Designing an antibody Fv against a 2Fe-2S cluster binding protein

How does an antibody grip a surface made largely of loops, where flexible, positively charged side chains lie among leucines, prolines and a tyrosine? Lysine and arginine offer both a charged tip to pair with and a hydrocarbon stem to cover, and any polar group that gets buried needs compensation for the water it loses. This is the problem posed by our target, a 2Fe-2S iron-sulfur cluster binding domain-containing protein from Gloeobacterales.

Target sequence: MTTYTIQLVLPAGTKEIQCESDEYILDAALKNRIKLPYSCKAGVCGTCTAHLEKGTVNQDEQEILDEDEIASGSVQLCVAYPTDNCVIRSHARV

Starting Fv: VH: EVQLVESGGGLVQPGGSLRLSCAASGFTLSDYFMHWVRQAPGKGLEWVASILAYVGYTSYADSVKGRFTISADTSKNTAYLQMNSLRAEDTAVYYCARGDFLFSGGIWSEVLLYWGQGTLVTVSS VL: DIQMTQSPSSLSASVGDRVTITCRASQSILDYLAWYQQKPGKAPKLLIYSASSLLSGVPSRFSGSRSGTDFTLTISSLQPEDFATYYCQQSLDDDWTFGQGTKVEIK

All structures and effects on binding here come from computational prediction, so they are plausible guesses and not measurements. Residues are numbered sequentially along each chain, without an antibody numbering scheme. Each mutant is built on and compared with the best design so far, called the reference, which at first is the starting Fv.

1. Heavy-chain F101->G removes a CDR-H3 ring that rests on target K35 and P37. The predicted effect on binding is detrimental, and the edit is dropped. Glycine holds no lasting contact and the binder shifts: heavy-chain W108 picks up target K35 and L36, while CDR-H2 loses contacts, including a hydrogen bond to target R33. The ring probably helps seat the Fv as well as supplying packing of its own.

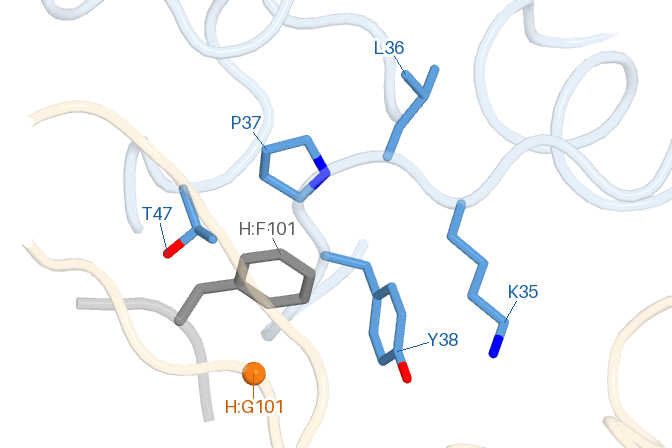
Heavy-chain F101->G near target K35, P37 and Y38, with the old side chain in gray, the new residue in orange and target residues in blue. Throughout, dashed lines are the polar contacts of just the one model drawn; a bond that most other predictions lack is treated as absent in the text.

2. Light-chain S91->T adds a methyl group to a CDR-L3 residue with no steady hold on the target. The variant shows unchanged predicted binding, so the reference stands. Threonine makes no stable contact either, and although heavy-chain F103 now lies against target R93, this brings no evident benefit.

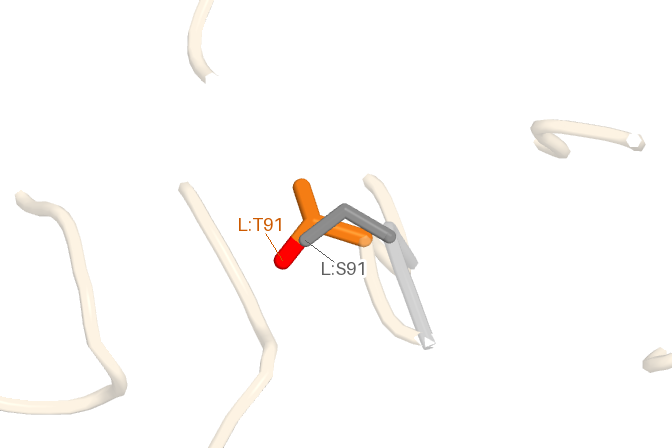
Light-chain S91->T, with no target residue near enough to be drawn.

3. Heavy-chain G106->S alters a CDR-H3 residue that only grazes target H91, A92 and R93. With this edit, the binder is expected to bind about as tightly, and glycine stays. Serine skims the same residues, which suggests room for a small side chain but little for it to do.

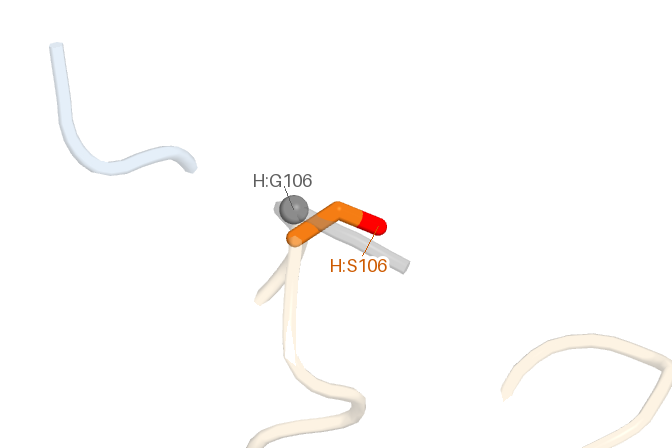
Heavy-chain G106->S, with no target residue close enough to appear.

4. Heavy-chain Y57->F + light-chain Y32->F strips the hydroxyls from rings that lie against target R33 and P11, respectively. The computed effect on binding is neutral, and neither edit is kept. Both phenylalanines retain those partners, and heavy-chain F57 also reaches target K35. The rings, more than the hydroxyls, seem to do the work.

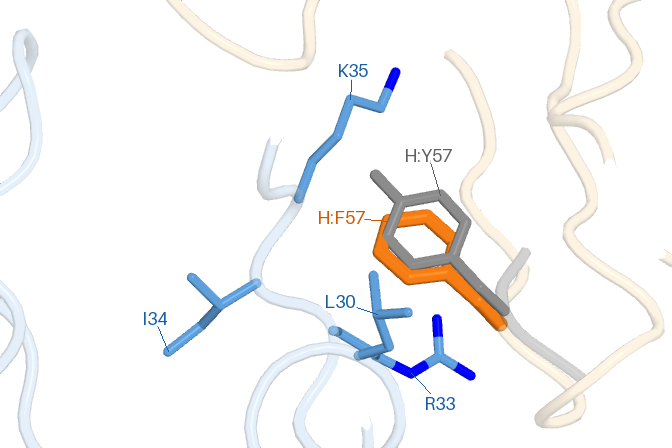
Heavy-chain Y57->F beside target L30, R33, I34 and K35.

5. Heavy-chain E110->F replaces a CDR-H3 glutamate that both leans on target K35 and forms a salt bridge with it. The variant shows essentially unchanged binding in the prediction and is set aside. Phenylalanine gives up the charge pair but still covers the lysine, while neighbouring contacts rearrange. Nonpolar contact with the lysine stem may make up for the lost bridge.

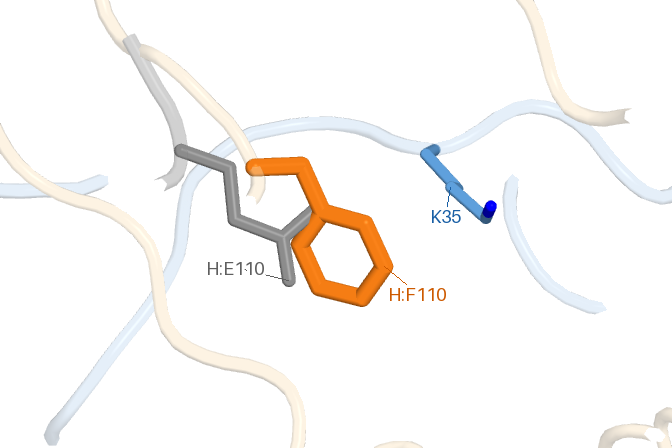
Heavy-chain E110->F beside target K35.

6. Heavy-chain F101->W enlarges the ring that sits on target K35 and P37. With tryptophan, the binder is expected to bind more tightly, and this mutant becomes the reference. The indole keeps the old partners and extends to target L36, T47 and H91. Its broader face likely fills space that phenylalanine leaves open, bridging separate stretches of the target chain. The loss seen with glycine fits the same reading.

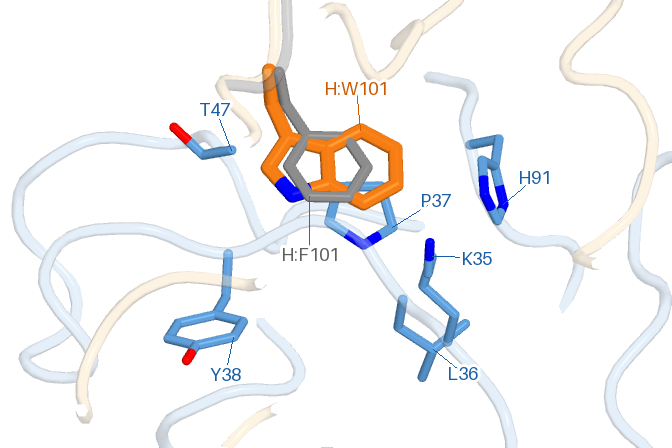
Heavy-chain F101->W among target K35, L36, P37, T47 and H91.

7. Heavy-chain F103->Y adds a hydroxyl to a CDR-H3 ring that, in the current reference, rests against target R93. The modelled effect on binding is neutral, so phenylalanine stays. Tyrosine only brushes the arginine, and since this loosening costs nothing apparent, the contact may contribute little in this setting.

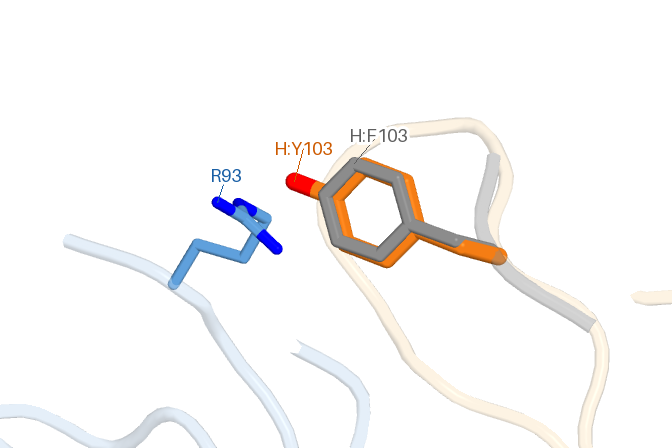
Heavy-chain F103->Y beside target R93.

8. Heavy-chain L52->Y + light-chain D94->K changes a CDR-H2 leucine nestled against target L30 and Y38, and a CDR-L3 aspartate at the fringe of target R33 and K35. The variant shows far poorer predicted binding and is discarded. The complex cannot be modelled reliably, so there are no new contacts to read. Tyrosine may be too bulky for the leucine's place, or lysine may be repelled by the basic target residues, but the pair does not separate these causes.

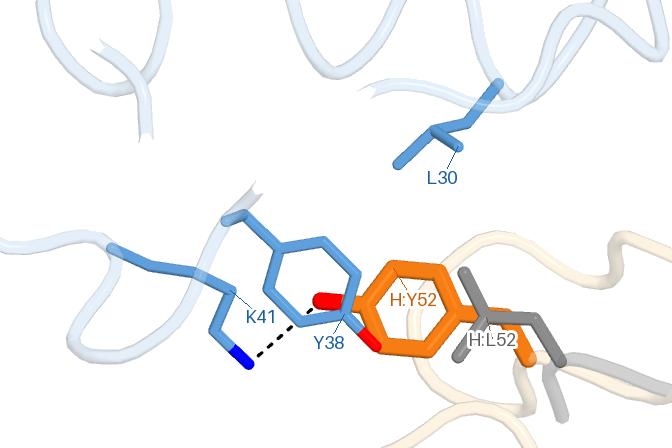
Heavy-chain L52->Y with target L30, Y38 and K41.

9. Heavy-chain T58->Y replaces a CDR-H2 threonine that hydrogen-bonds to target R33 through both backbone and side chain. With this edit, the binder is expected to bind about as tightly, and the reference is unchanged. Tyrosine loses the backbone bond but still hydrogen-bonds to the arginine and now lies against it, apparently an even trade.

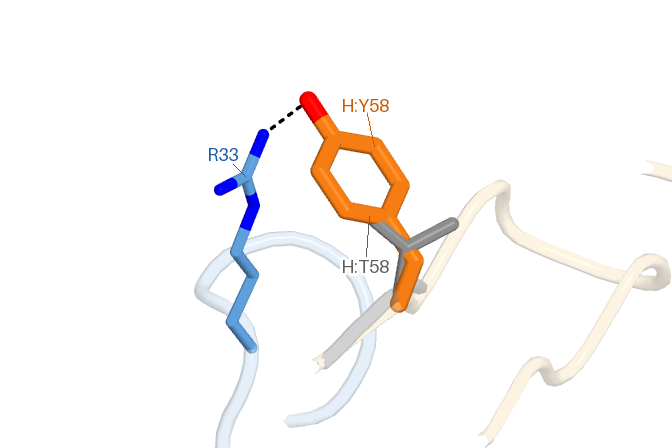
Heavy-chain T58->Y beside target R33.

10. Heavy-chain F103->K + E110->N replaces the ring on target R93 and the glutamate paired with target K35. The predicted effect on binding is detrimental, and both edits are dropped. The new lysine finds no stable partner, asparagine hardly reaches target K35, and heavy-chain W101 loses touch with target T47. Unlike the phenylalanine of mutant 5, asparagine offers no packing in exchange for the salt bridge. That could explain the loss, but so could a positive charge near target R93.

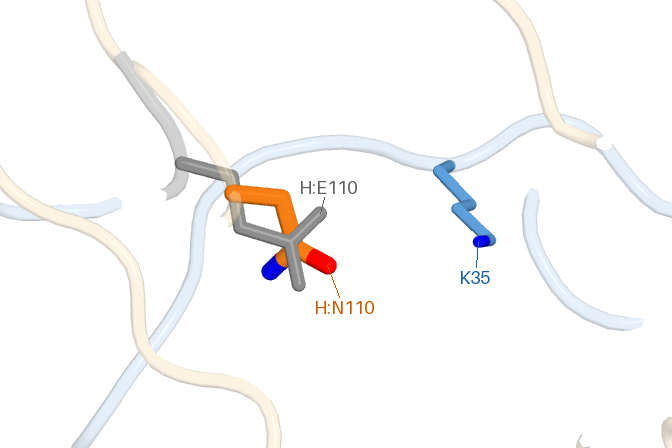
Heavy-chain E110->N beside target K35.

11. Heavy-chain L52->D puts a carboxylate where leucine contacts target L30 and Y38. The variant shows better predicted binding and becomes the reference, now carrying heavy-chain D52 and W101. Aspartate stays against target Y38 and gains a hydrogen bond to it, and the heavy-chain F33 and Y54 rings close in on the same tyrosine. Heavy-chain S30 gains a backbone hydrogen bond to target K41, while heavy-chain D31 loses its own to target Y38 and heavy-chain E110 loses its packing against target K35. The likely lesson is that a partly nonpolar patch can prefer a short polar residue when there is a tyrosine hydroxyl to satisfy.

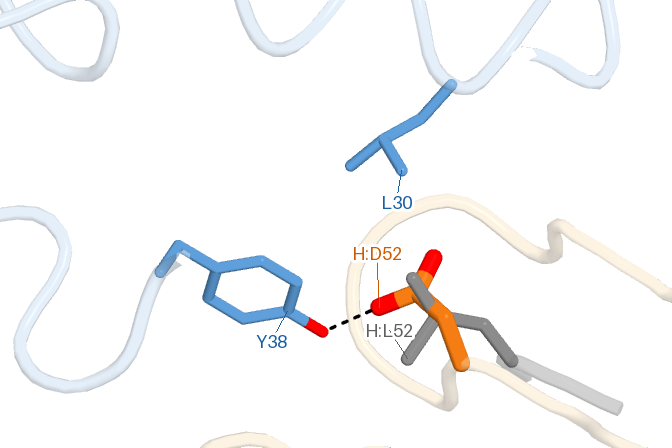
Heavy-chain L52->D beside target L30 and Y38.

12. Heavy-chain W101->L substitutes a branched aliphatic side chain for the indole spanning target K35, L36, P37, T47 and H91. With leucine, the binder is expected to bind much less tightly, so tryptophan stays. Of those partners only P37 remains, and heavy-chain F33 and Y57 come away from target L30 and I34, respectively. Hydrophobicity alone appears insufficient, and the site probably needs a broad, flat surface.

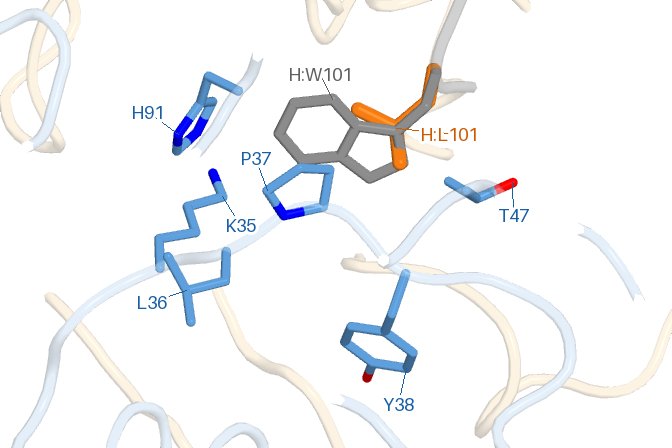
Heavy-chain W101->L among target K35, L36, P37, T47 and H91.

13. Heavy-chain S30->D introduces an acid at a CDR-H1 position whose backbone hydrogen-bonds to target K41. The computed effect on binding is neutral, and serine is retained. Aspartate makes the same backbone bond and forms no salt bridge. A main-chain contact is presumably indifferent to this swap, even with an opposite charge nearby.

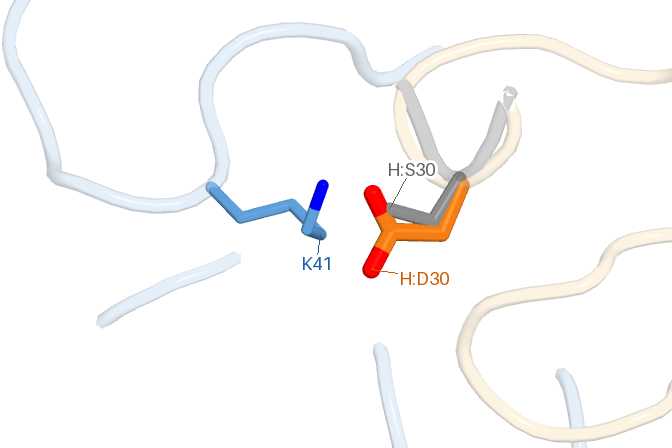
Heavy-chain S30->D beside target K41.

14. Heavy-chain F33->I + F103->W changes a CDR-H1 ring touching target L30, K35 and Y38, along with the ring on target R93. The variant shows poorer modelled binding and is not kept. Tryptophan still covers the arginine, but isoleucine holds only target K35, and heavy-chain V55 leaves D27 and K31 on the target helix. New polar links, from heavy-chain Y57 to the target R33 backbone and from light-chain D94 to target K35, do not compensate. The contacts point toward the loss of heavy-chain F33, though neither edit is isolated.

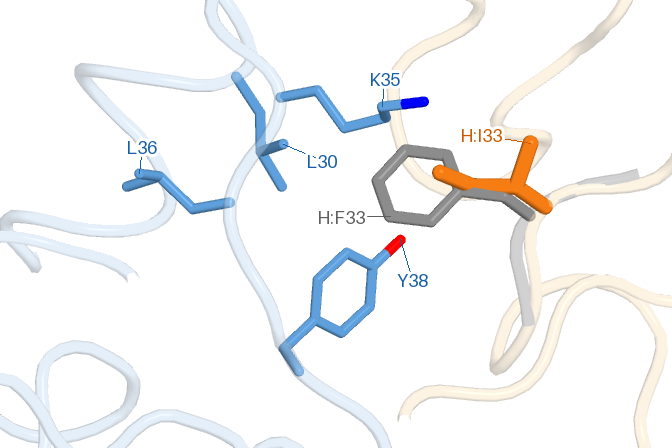
Heavy-chain F33->I near target L30, K35, L36 and Y38.

15. Heavy-chain D52->Y + W101->Y replaces the aspartate bonded to target Y38 and the indole lying across target P37 and its neighbours. With these edits, the binder is expected to bind far less tightly, and the reference stands. No trustworthy arrangement of the complex emerges, so contacts cannot explain the result. Mutant 8 shares both this behaviour and heavy-chain Y52, which hints at crowding there, but each case includes a second edit that could be responsible.

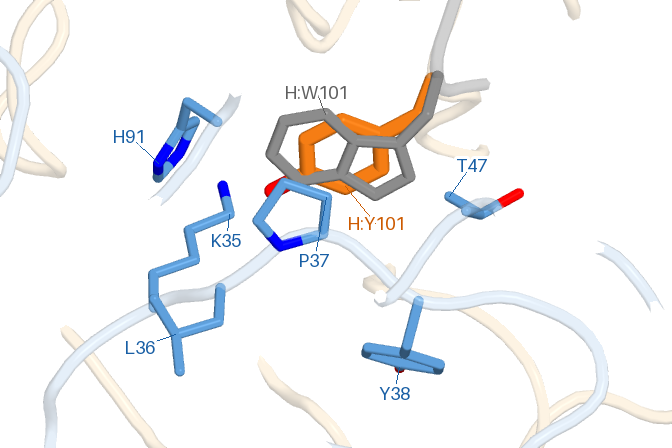
Heavy-chain W101->Y with target K35, L36, P37, T47 and H91.

16. Heavy-chain F33->H puts a smaller, polar ring in place of the one against target L30, K35 and Y38. The predicted effect on binding is detrimental, so phenylalanine stays. Like isoleucine, histidine keeps only target K35, and heavy-chain V55 again parts from target D27 and K31. Heavy-chain Y57 trades contact with target I34 for a hydrogen bond to the target R33 backbone, and light-chain L30 meets target P11. This single edit supports the inference that the phenyl ring helps hold the heavy chain against the target helix and Y38.

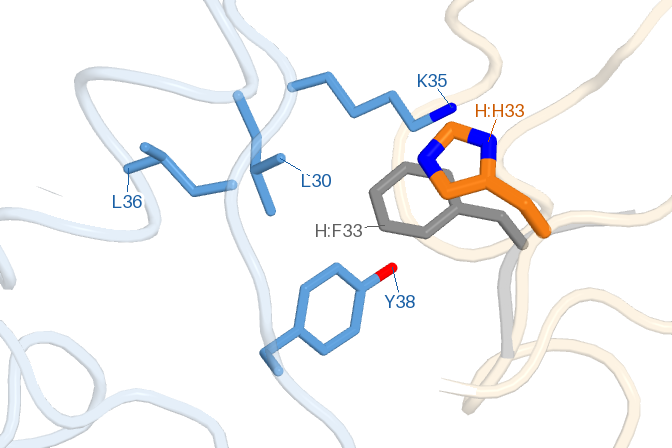
Heavy-chain F33->H near target L30, K35, L36 and Y38.

17. Heavy-chain T58->Y + F103->Y changes a threonine that by now only grazes target R33, and the ring resting on target R93. The variant shows better predicted binding and becomes the reference. Each tyrosine lies against its arginine, and heavy-chain W108 gains a hydrogen bond to the backbone of target T49. Each edit is neutral alone in mutants 7 and 9, but those lack heavy-chain D52. Perhaps tyrosine now pays because threonine has no hydrogen bonds left to surrender, or perhaps the edits cooperate. Neither can be given the credit alone.

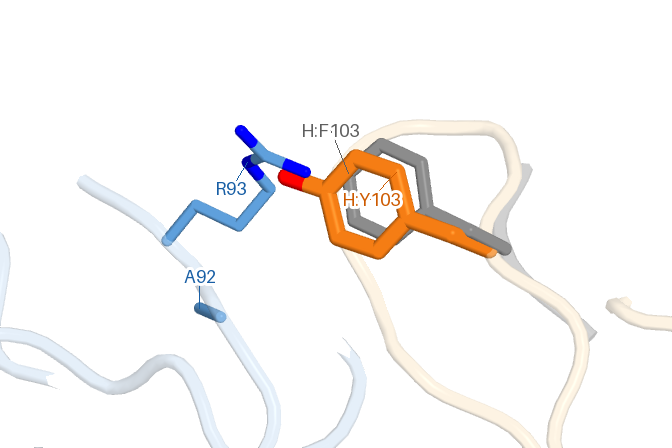
Heavy-chain F103->Y beside target A92 and R93.

Mutant 17 is the best design overall. It carries heavy-chain L52->D + T58->Y + F101->W + F103->Y with the light chain unchanged, its interface is modelled with confidence, and it is predicted to bind far better than the starting Fv.

Final Fv: VH: EVQLVESGGGLVQPGGSLRLSCAASGFTLSDYFMHWVRQAPGKGLEWVASIDAYVGYYSYADSVKGRFTISADTSKNTAYLQMNSLRAEDTAVYYCARGDWLYSGGIWSEVLLYWGQGTLVTVSS VL: DIQMTQSPSSLSASVGDRVTITCRASQSILDYLAWYQQKPGKAPKLLIYSASSLLSGVPSRFSGSRSGTDFTLTISSLQPEDFATYYCQQSLDDDWTFGQGTKVEIK

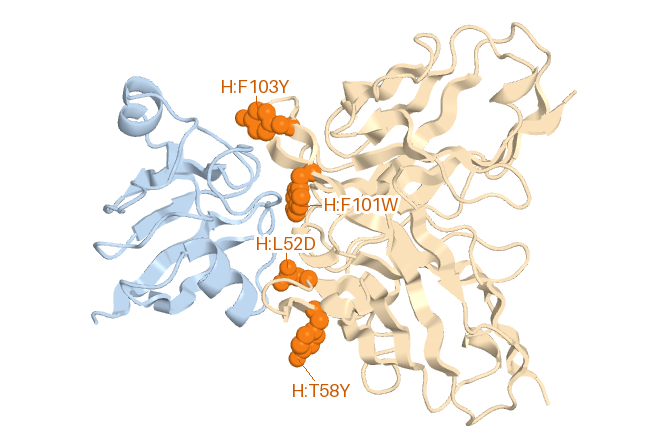
The whole final complex, with the target in pale blue, the binder in pale orange and the side chains that differ from the start as orange spheres.

What, then, does this target want? The predictions favor broad aromatic surfaces around one well-placed polar contact. Heavy-chain position 101 does best with tryptophan, reaching from target K35 and P37 across to T47 and H91, alongside heavy-chain W108, whose own importance is untested. Target Y38 is best served by a short hydrogen-bond acceptor, aspartate, at heavy-chain 52 and by phenylalanine at heavy-chain 33. Tyrosines at heavy-chain 58 and 103 are favored as a pair against target R33 and R93, and heavy-chain 110 can meet target K35 with either an acid or a ring.

The predictions disfavor glycine or leucine at heavy-chain 101, and a smaller residue in place of heavy-chain F33. Less certainly, because the evidence comes from paired edits, they also disfavor a bulky ring at heavy-chain 52 and new lysines facing the target's basic residues. On this positively charged surface, they reward covering lysine and arginine with rings, and adding an acid where its side chain has a definite partner.